# Designing a minibinder for a HEAT repeat protein

The starting design is a 65-residue minibinder with three helices, and the model finds no reliable way to seat it on its target, a HEAT repeat domain-containing protein from Micrococcaceae. All structures and binding outcomes here are computational estimates, and none has been measured.

Target: MDRHDWDVHLPEPHRPRPDAGPVPPAAVLAGLESEDWQVREAACRVAGGQGVTEAERALEGLLADPDPRVRSAAAHALGTVGRESAARVLHGLVMDPDSVLASAAEEALERIAERLGRPDLRPGTDY

Starting design: SAEEEKRAKYINLIVQTYGQAMKEGGYSDEEIEKIIEKLEKVLEKLSLEELVKLAKETLEEAAAQ

Modelled complex:
Amino acid sequence: MDRHDWDVHLPEPHRPRPDAGPVPPAAVLAGLESEDWQVREAACRVAGGQGVTEAERALEGLLADPDPRVRSAAAHALGTVGRESAARVLHGLVMDPDSVLASAAEEALERIAERLGRPDLRPGTDY
Amino acid sequence: SAEEEKRAKYINLIVQTYGQAMKEGGYSDEEIEKIIEKLEKVLEKLSLEELVKLAKETLEEAAAQ
């Protein structure tokens, strides 16, 4: 595709781009701080999908988000980027009354334990 | 102000995402700076609501990749 064609089409601010590349970590972090839950949820999904390790602390905070869809997305994203501190929080969530969040926390713990070589972090263990 | 800070955050999110996509598309840093300046001028005319919608759409498209 010609770079000049790209220049002509880029600055339409209300038109989403079909081939958006990786979102920079700073933009992901800004999205995680949005007052709009849909922006926060989408930012969680990007953080997990792109492996944005810089987002771990913000994602841990979003496990307590007022919107259940944001909480679930944050838990899933932590499966990709979370470490031991995230695992501690997630262990508290495997019995959460929100069954979607509890299931996401279990899945996240399995992924963290595998990625870190830490079977003691798996759900159902006393670590 | 609080609204101006929110607007700046959404504008930065959109600009950074477009800038990264142009970089991967082979634009030089100088070309990117010129295009981003034009984009910022357009975004500064949008309402907070319009900026939020565009930021959401930008992130949703990236998440679908």

Each step applies one or more swaps to the incumbent, the best binder design so far.

## 1. Y27L

Binder Y27 lies in a loop and has no assignable target partner. Leucine here is predicted to be damaging, and the starting design stays. The placement remains uncertain, so contacts cannot explain the result.

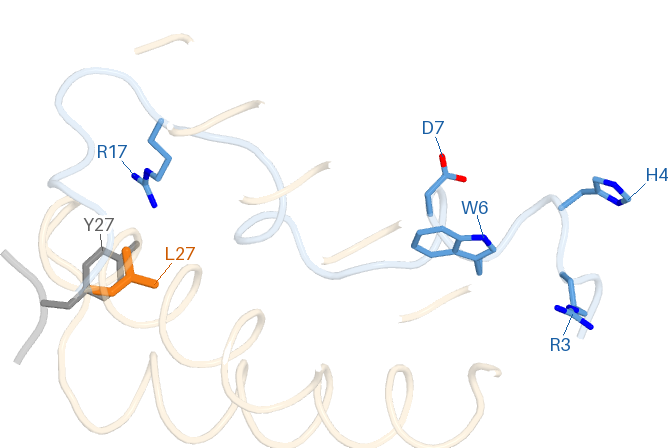
Y27L near target R3, W6 and D7, with the old side chain gray, the new one orange and target residues blue. Dashes in these pictures mark polar contacts in a single prediction; some don't hold up in repeat predictions, and the text doesn't count them.

## 2. E24K and E57Q

Two glutamates without defined contacts change together, E24 in helix 1 and E57 in helix 3. The result is a poorer predicted binder, and both swaps are dropped. Net charge becomes more positive, but with the pose still unresolved, neither charge nor either swap can be blamed.

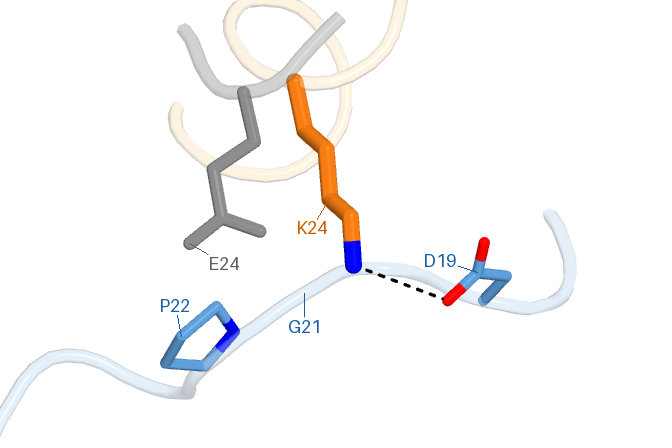
E24K with target D19, G21 and P22.

## 3. L13M

L13 in helix 1, also without a known partner, becomes the more flexible methionine. By the model, this design is less likely to bind, so leucine stays. No trustworthy interface emerges to suggest why.

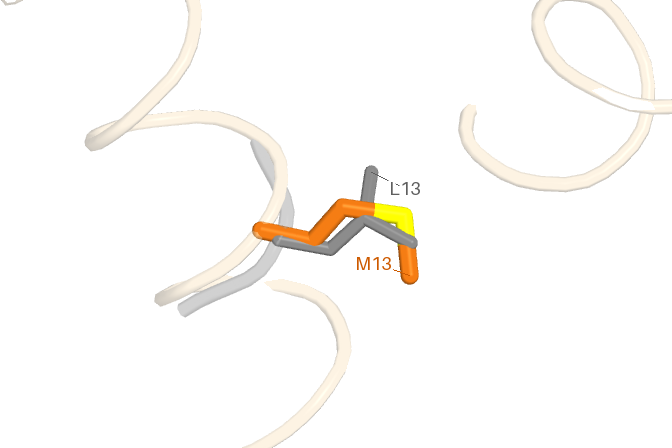
L13M, with the old binder overlaid on the new pose and no target residue near enough to draw.

## 4. T17I

Isoleucine replaces T17, a helix 1 residue with no established contacts. The swap is predicted to be strongly advantageous and makes a new incumbent. The binder now has a defined pose, with I17 against target V23 and A27. Trading threonine's hydroxyl for an ethyl group probably lets it cover this nonpolar patch without burying a polar atom.

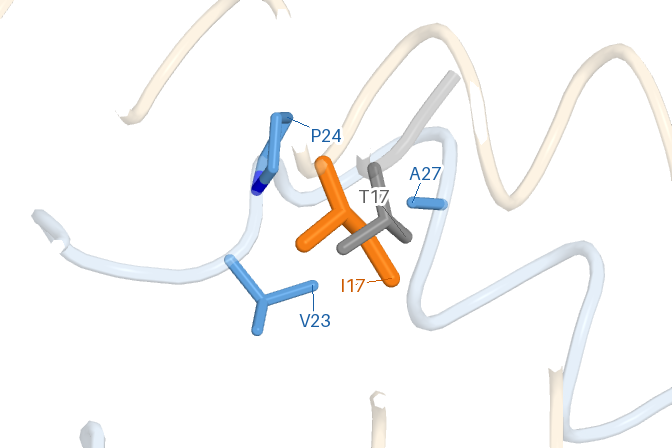
T17I with target V23, P24 and A27.

## 5. Q16M

Next door, binder Q16 rests on target A27. Methionine gives a better predicted binder and is kept. M16 covers target A26 as well as A27, while binder V42 gains contact with target W6. A flexible nonpolar chain likely suits the alanine methyl groups better than an amide does.

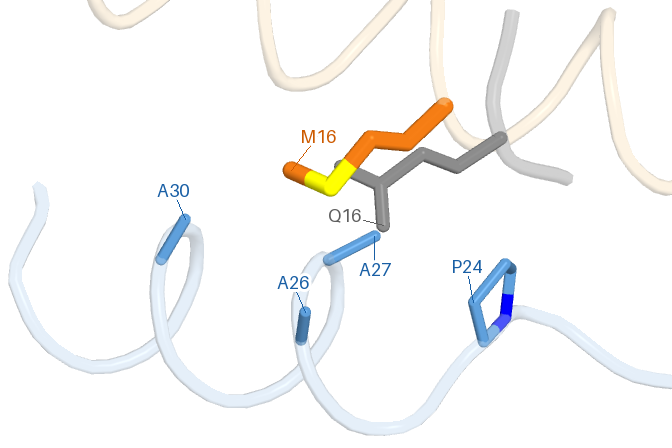
Q16M with target P24, A26, A27 and A30.

## 6. Q20M

One turn along helix 1, Q20 lies against target P24. Methionine is predicted to be tolerated, without enough benefit to be kept. It retains that contact. Binder M22 meets target W6, and binder G26 and Y27 engage target R3, but binder I35 and V42 lose target L10 and W6. These changes may cancel out.

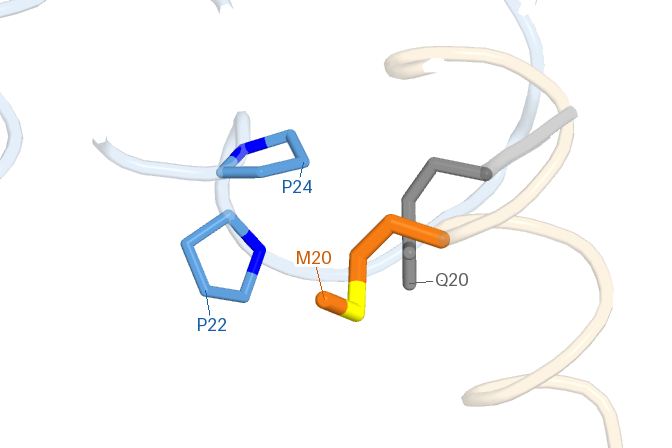
Q20M with target P22 and P24.

## 7. K56E

This swap reverses the charge of K56, which leans on target Q38 from helix 3. The model rates the variant less likely to bind, and it is set aside. E56 still meets Q38, but the pose shifts. Binder Y10 gains a hydrogen bond to target D36 and binder E60 a salt bridge to target R45, while binder V42 leaves target W6. Added negative charge may be unwelcome near this acidic stretch of the target.

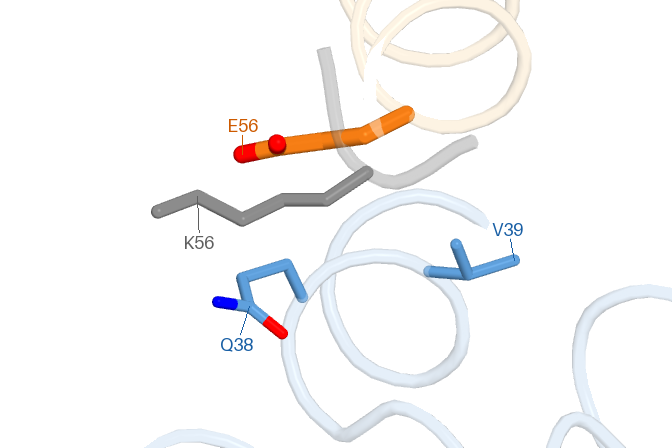
K56E with target Q38 and V39.

## 8. L59I

L59 in helix 3 sits against target A42 and V46. Its isomer isoleucine is predicted to be severely damaging, so leucine remains. The binder can no longer be placed reliably. Branching next to the backbone may spoil the fit, and it also tends to suit helices less well.

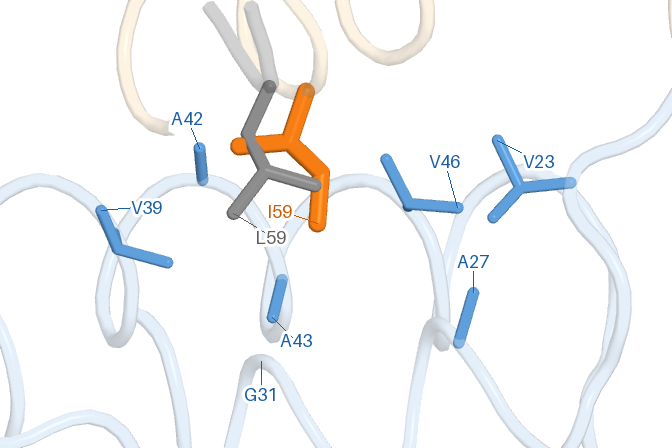
L59I with target V23, V39, A42, A43 and V46.

## 9. K6Y

In helix 1, K6 lies along target E35 and forms a salt bridge with it. Tyrosine leaves predicted binding about level and is not adopted. Y6 still touches E35 without the charge pairing, and in a shifted pose binder I35 and V42 lose their contacts. The salt bridge appears dispensable.

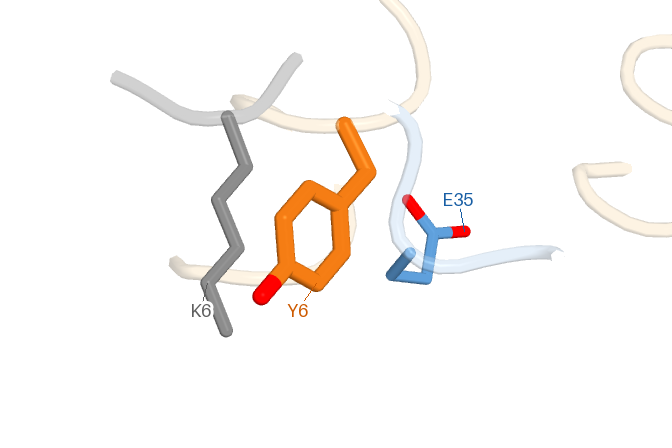
K6Y with target E35.

## 10. E61D

E61 in helix 3 only grazes target P13. Shortening it to aspartate is predicted to be tolerated, and the incumbent stands. D61 forms a salt bridge with target R15, while binder V42 loses target W6. The new pair may add little because charges must shed favorable contacts with water to meet.

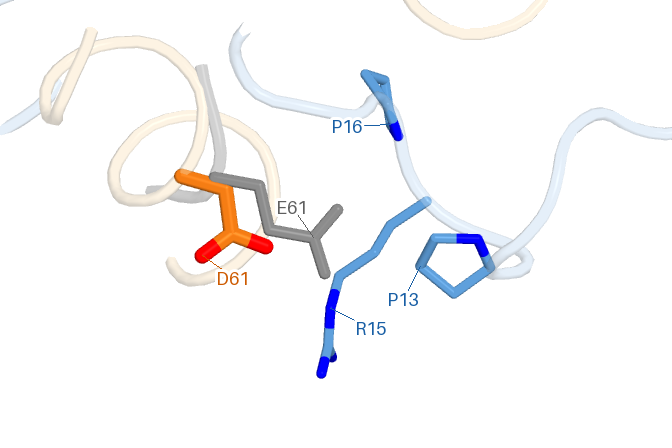
E61D with target P13, R15 and P16.

## 11. L13I and K56H

Binder L13 contacts target A30, and binder K56 contacts target Q38. Changing them to isoleucine and histidine is predicted to be advantageous, and both swaps carry forward.

Each keeps its partner. Elsewhere, binder A21 and M22 reach target W6, and binder Y27 hydrogen-bonds to the backbone of target R3. Binder I35, V42 and L59 lose their packing against target L10, W6 and V46, respectively. A subtly better fit is plausible, but neither swap can be credited alone.

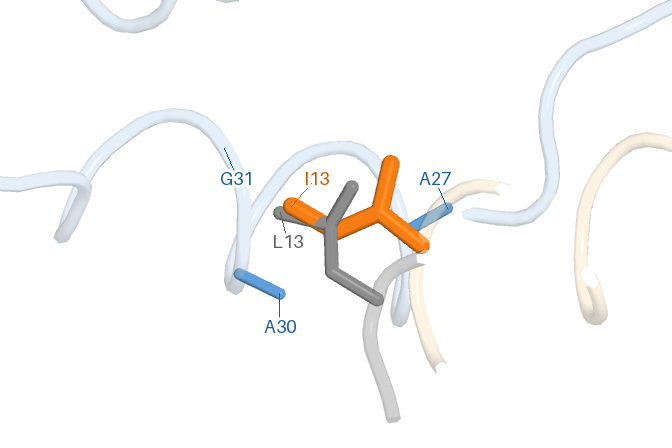
L13I with target A27, A30 and G31.

## 12. L59E

Binder L59 now lightly brushes target V23, V39, A42, A43 and V46. Glutamate makes a far poorer predicted binder and is discarded. The binder takes a different pose, in which E59 has no consistent partner. Burying a charge among those valines and alanines would probably be costly.

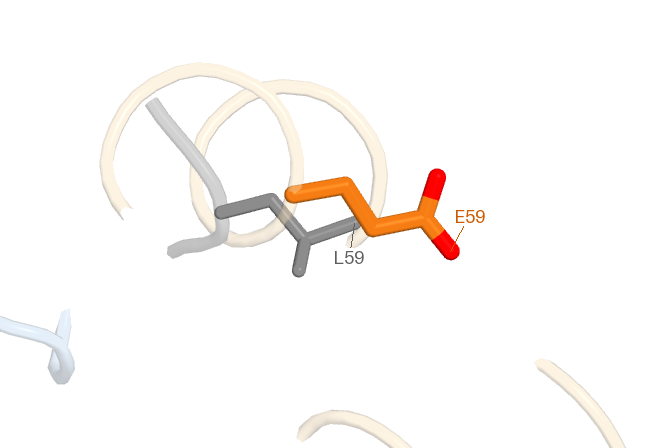
L59E, with the old binder overlaid on the new pose and no target residue near enough to draw.

## 13. L59V

The same leucine, loosely touching the same patch, becomes valine. This design is much less likely to bind, by the model, and L59 stays. Again the pose changes, leaving V59 without lasting target contact. Nonpolar character alone seems insufficient, perhaps because valine is shorter and branches too early.

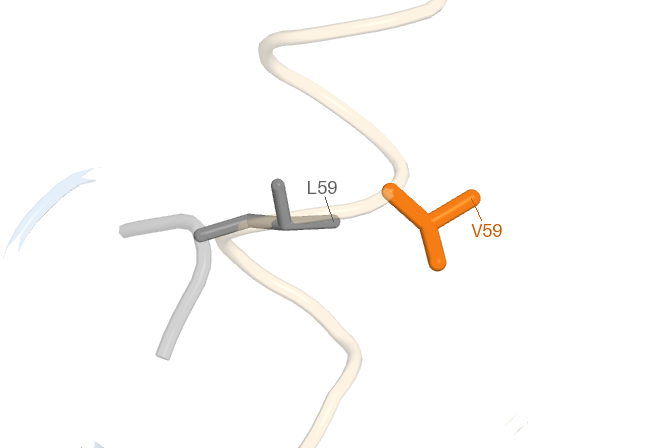
L59V, with the old binder superposed on the new pose and no target residue within drawing range.

## 14. M16I

Binder M16 spans target A26 and A27. Isoleucine is predicted to be damaging, so methionine is retained. I16 touches target P24 and A27 but gives up A26, and binder A21 loses target W6. Since glutamine also missed A26, this site may prefer a chain that is both long and nonpolar.

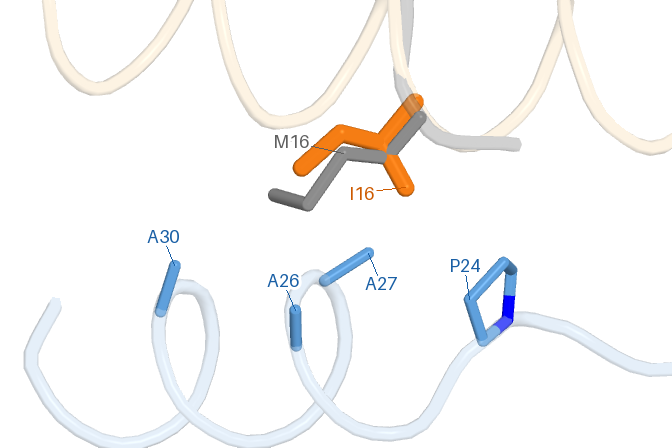
M16I with target P24, A26, A27 and A30.

## 15. V42E

V42 in helix 2 currently rests on target L10. With glutamate there, the design is a better predicted binder and becomes the incumbent. E42 only skims target W6, and the pose shifts, separating binder A21 and M22 from target W6 and binder Y27 from target R3. These contacts do not explain the gain, though glutamate may favor the helix more than valine does.

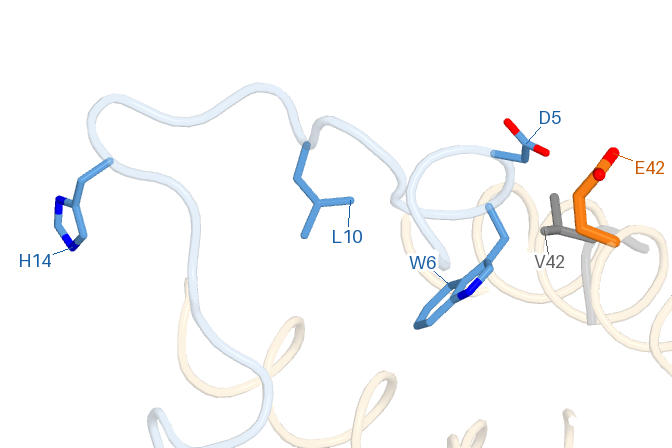
V42E with target D5, W6, L10 and H14.

## 16. Y10R

Y10 in helix 1 hydrogen-bonds to target S34 and lies against both S34 and V39. Arginine is predicted to be highly damaging and is not kept. The pose shifts, and R10 forms salt bridges with target E35 and D36. These apparently cannot replace a ring that covers nonpolar surface while its residue also supplies a hydrogen bond.

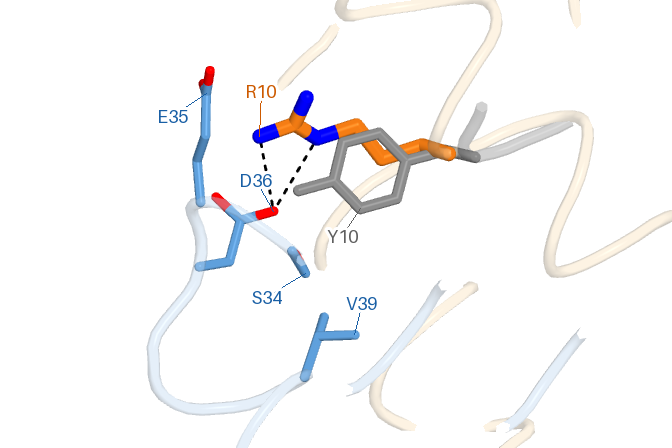
Y10R with target S34, E35, D36 and V39.

## 17. L59I

Isoleucine is tried in the updated incumbent, where L59 still lightly touches target V23, V39, A42, A43 and V46. The model finds binding far less likely, and leucine is retained. I59 meets target A42 in a shifted pose, where binder L39 gains target P11 and binder A63 loses target R45. The same outcome in two backgrounds suggests that leucine's shape matters.

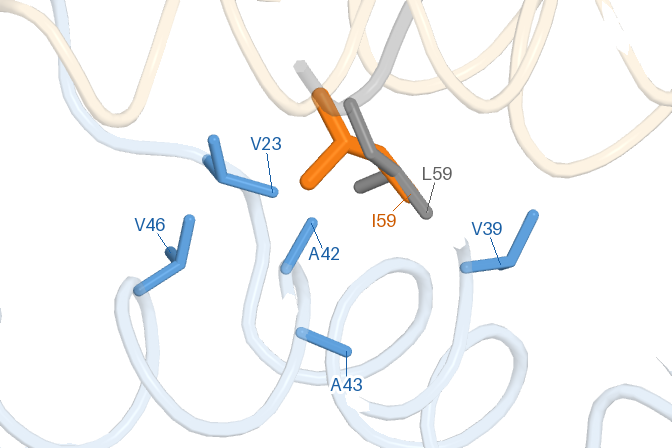
L59I with target V23, V39, A42, A43 and V46.

## 18. A62R

A62 in helix 3 makes glancing contact with target V23, V46 and Q50. Arginine is predicted to be tolerated, with no real gain, so alanine stays. R62 lies against target V23 and hydrogen-bonds to the backbone of target P18. Binder E60 loses target A42, which may offset those additions.

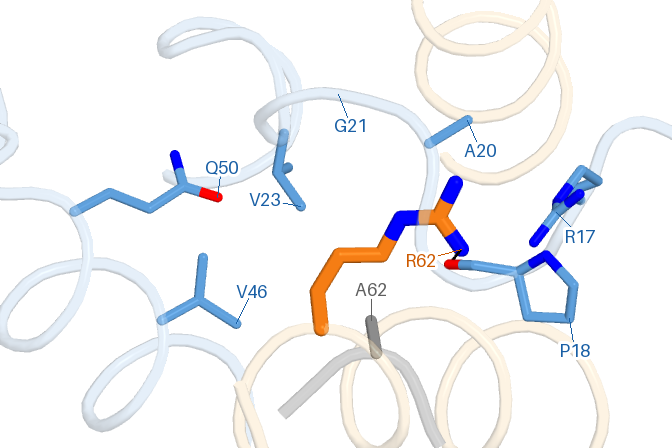
A62R with target P18, V23, V46 and Q50.

## The final design and what the target wants

The best design is the incumbent from step 15, carrying L13I, M16 from Q16M, T17I, V42E and K56H. It is a far better predicted binder than the start, with a confidently modelled interface.

Final design: SAEEEKRAKYINIIVMIYGQAMKEGGYSDEEIEKIIEKLEKELEKLSLEELVKLAHETLEEAAAQ

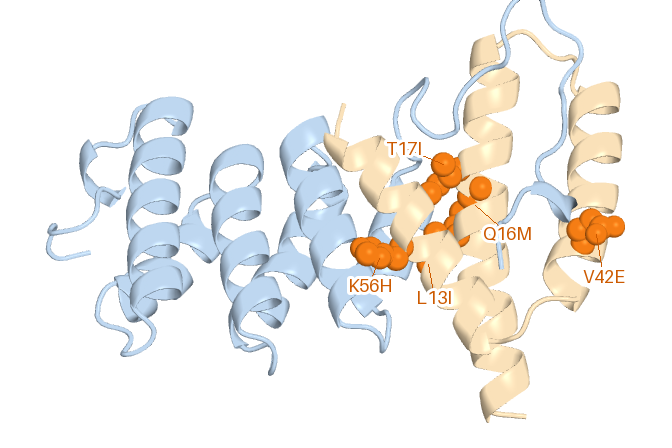
The final complex, with the target pale blue, the binder pale orange and side chains that differ from the start as orange spheres.

The predictions favor a nonpolar face on binder helix 1, laid over target P18, V23, A26, A27 and A30. Isoleucine at 17 brings the largest gain, and long, flexible methionine does best of the residues tried at 16. Tyrosine at 10 extends this face to target S34 and V39. Binder I13 and H56, against target A30 and Q38, are supported only as a pair.

On helix 3, the predictions strongly favor leucine at 59, light as its contacts look. Nearby, binder E60 pairs with target R45 despite lying close to target E41, although no swap tests it. On helix 2, glutamate is preferred to valine at 42, for reasons that remain unclear. Binder positions 6, 20, 61 and 62 each accept the alternative tried.

The models argue against charge or branching next to the backbone at 59, isoleucine at 16, arginine at 10 and glutamate at 56. New salt bridges do not by themselves improve predicted binding, which seems to depend more on well-shaped nonpolar side chains meeting the target's alanines and valines.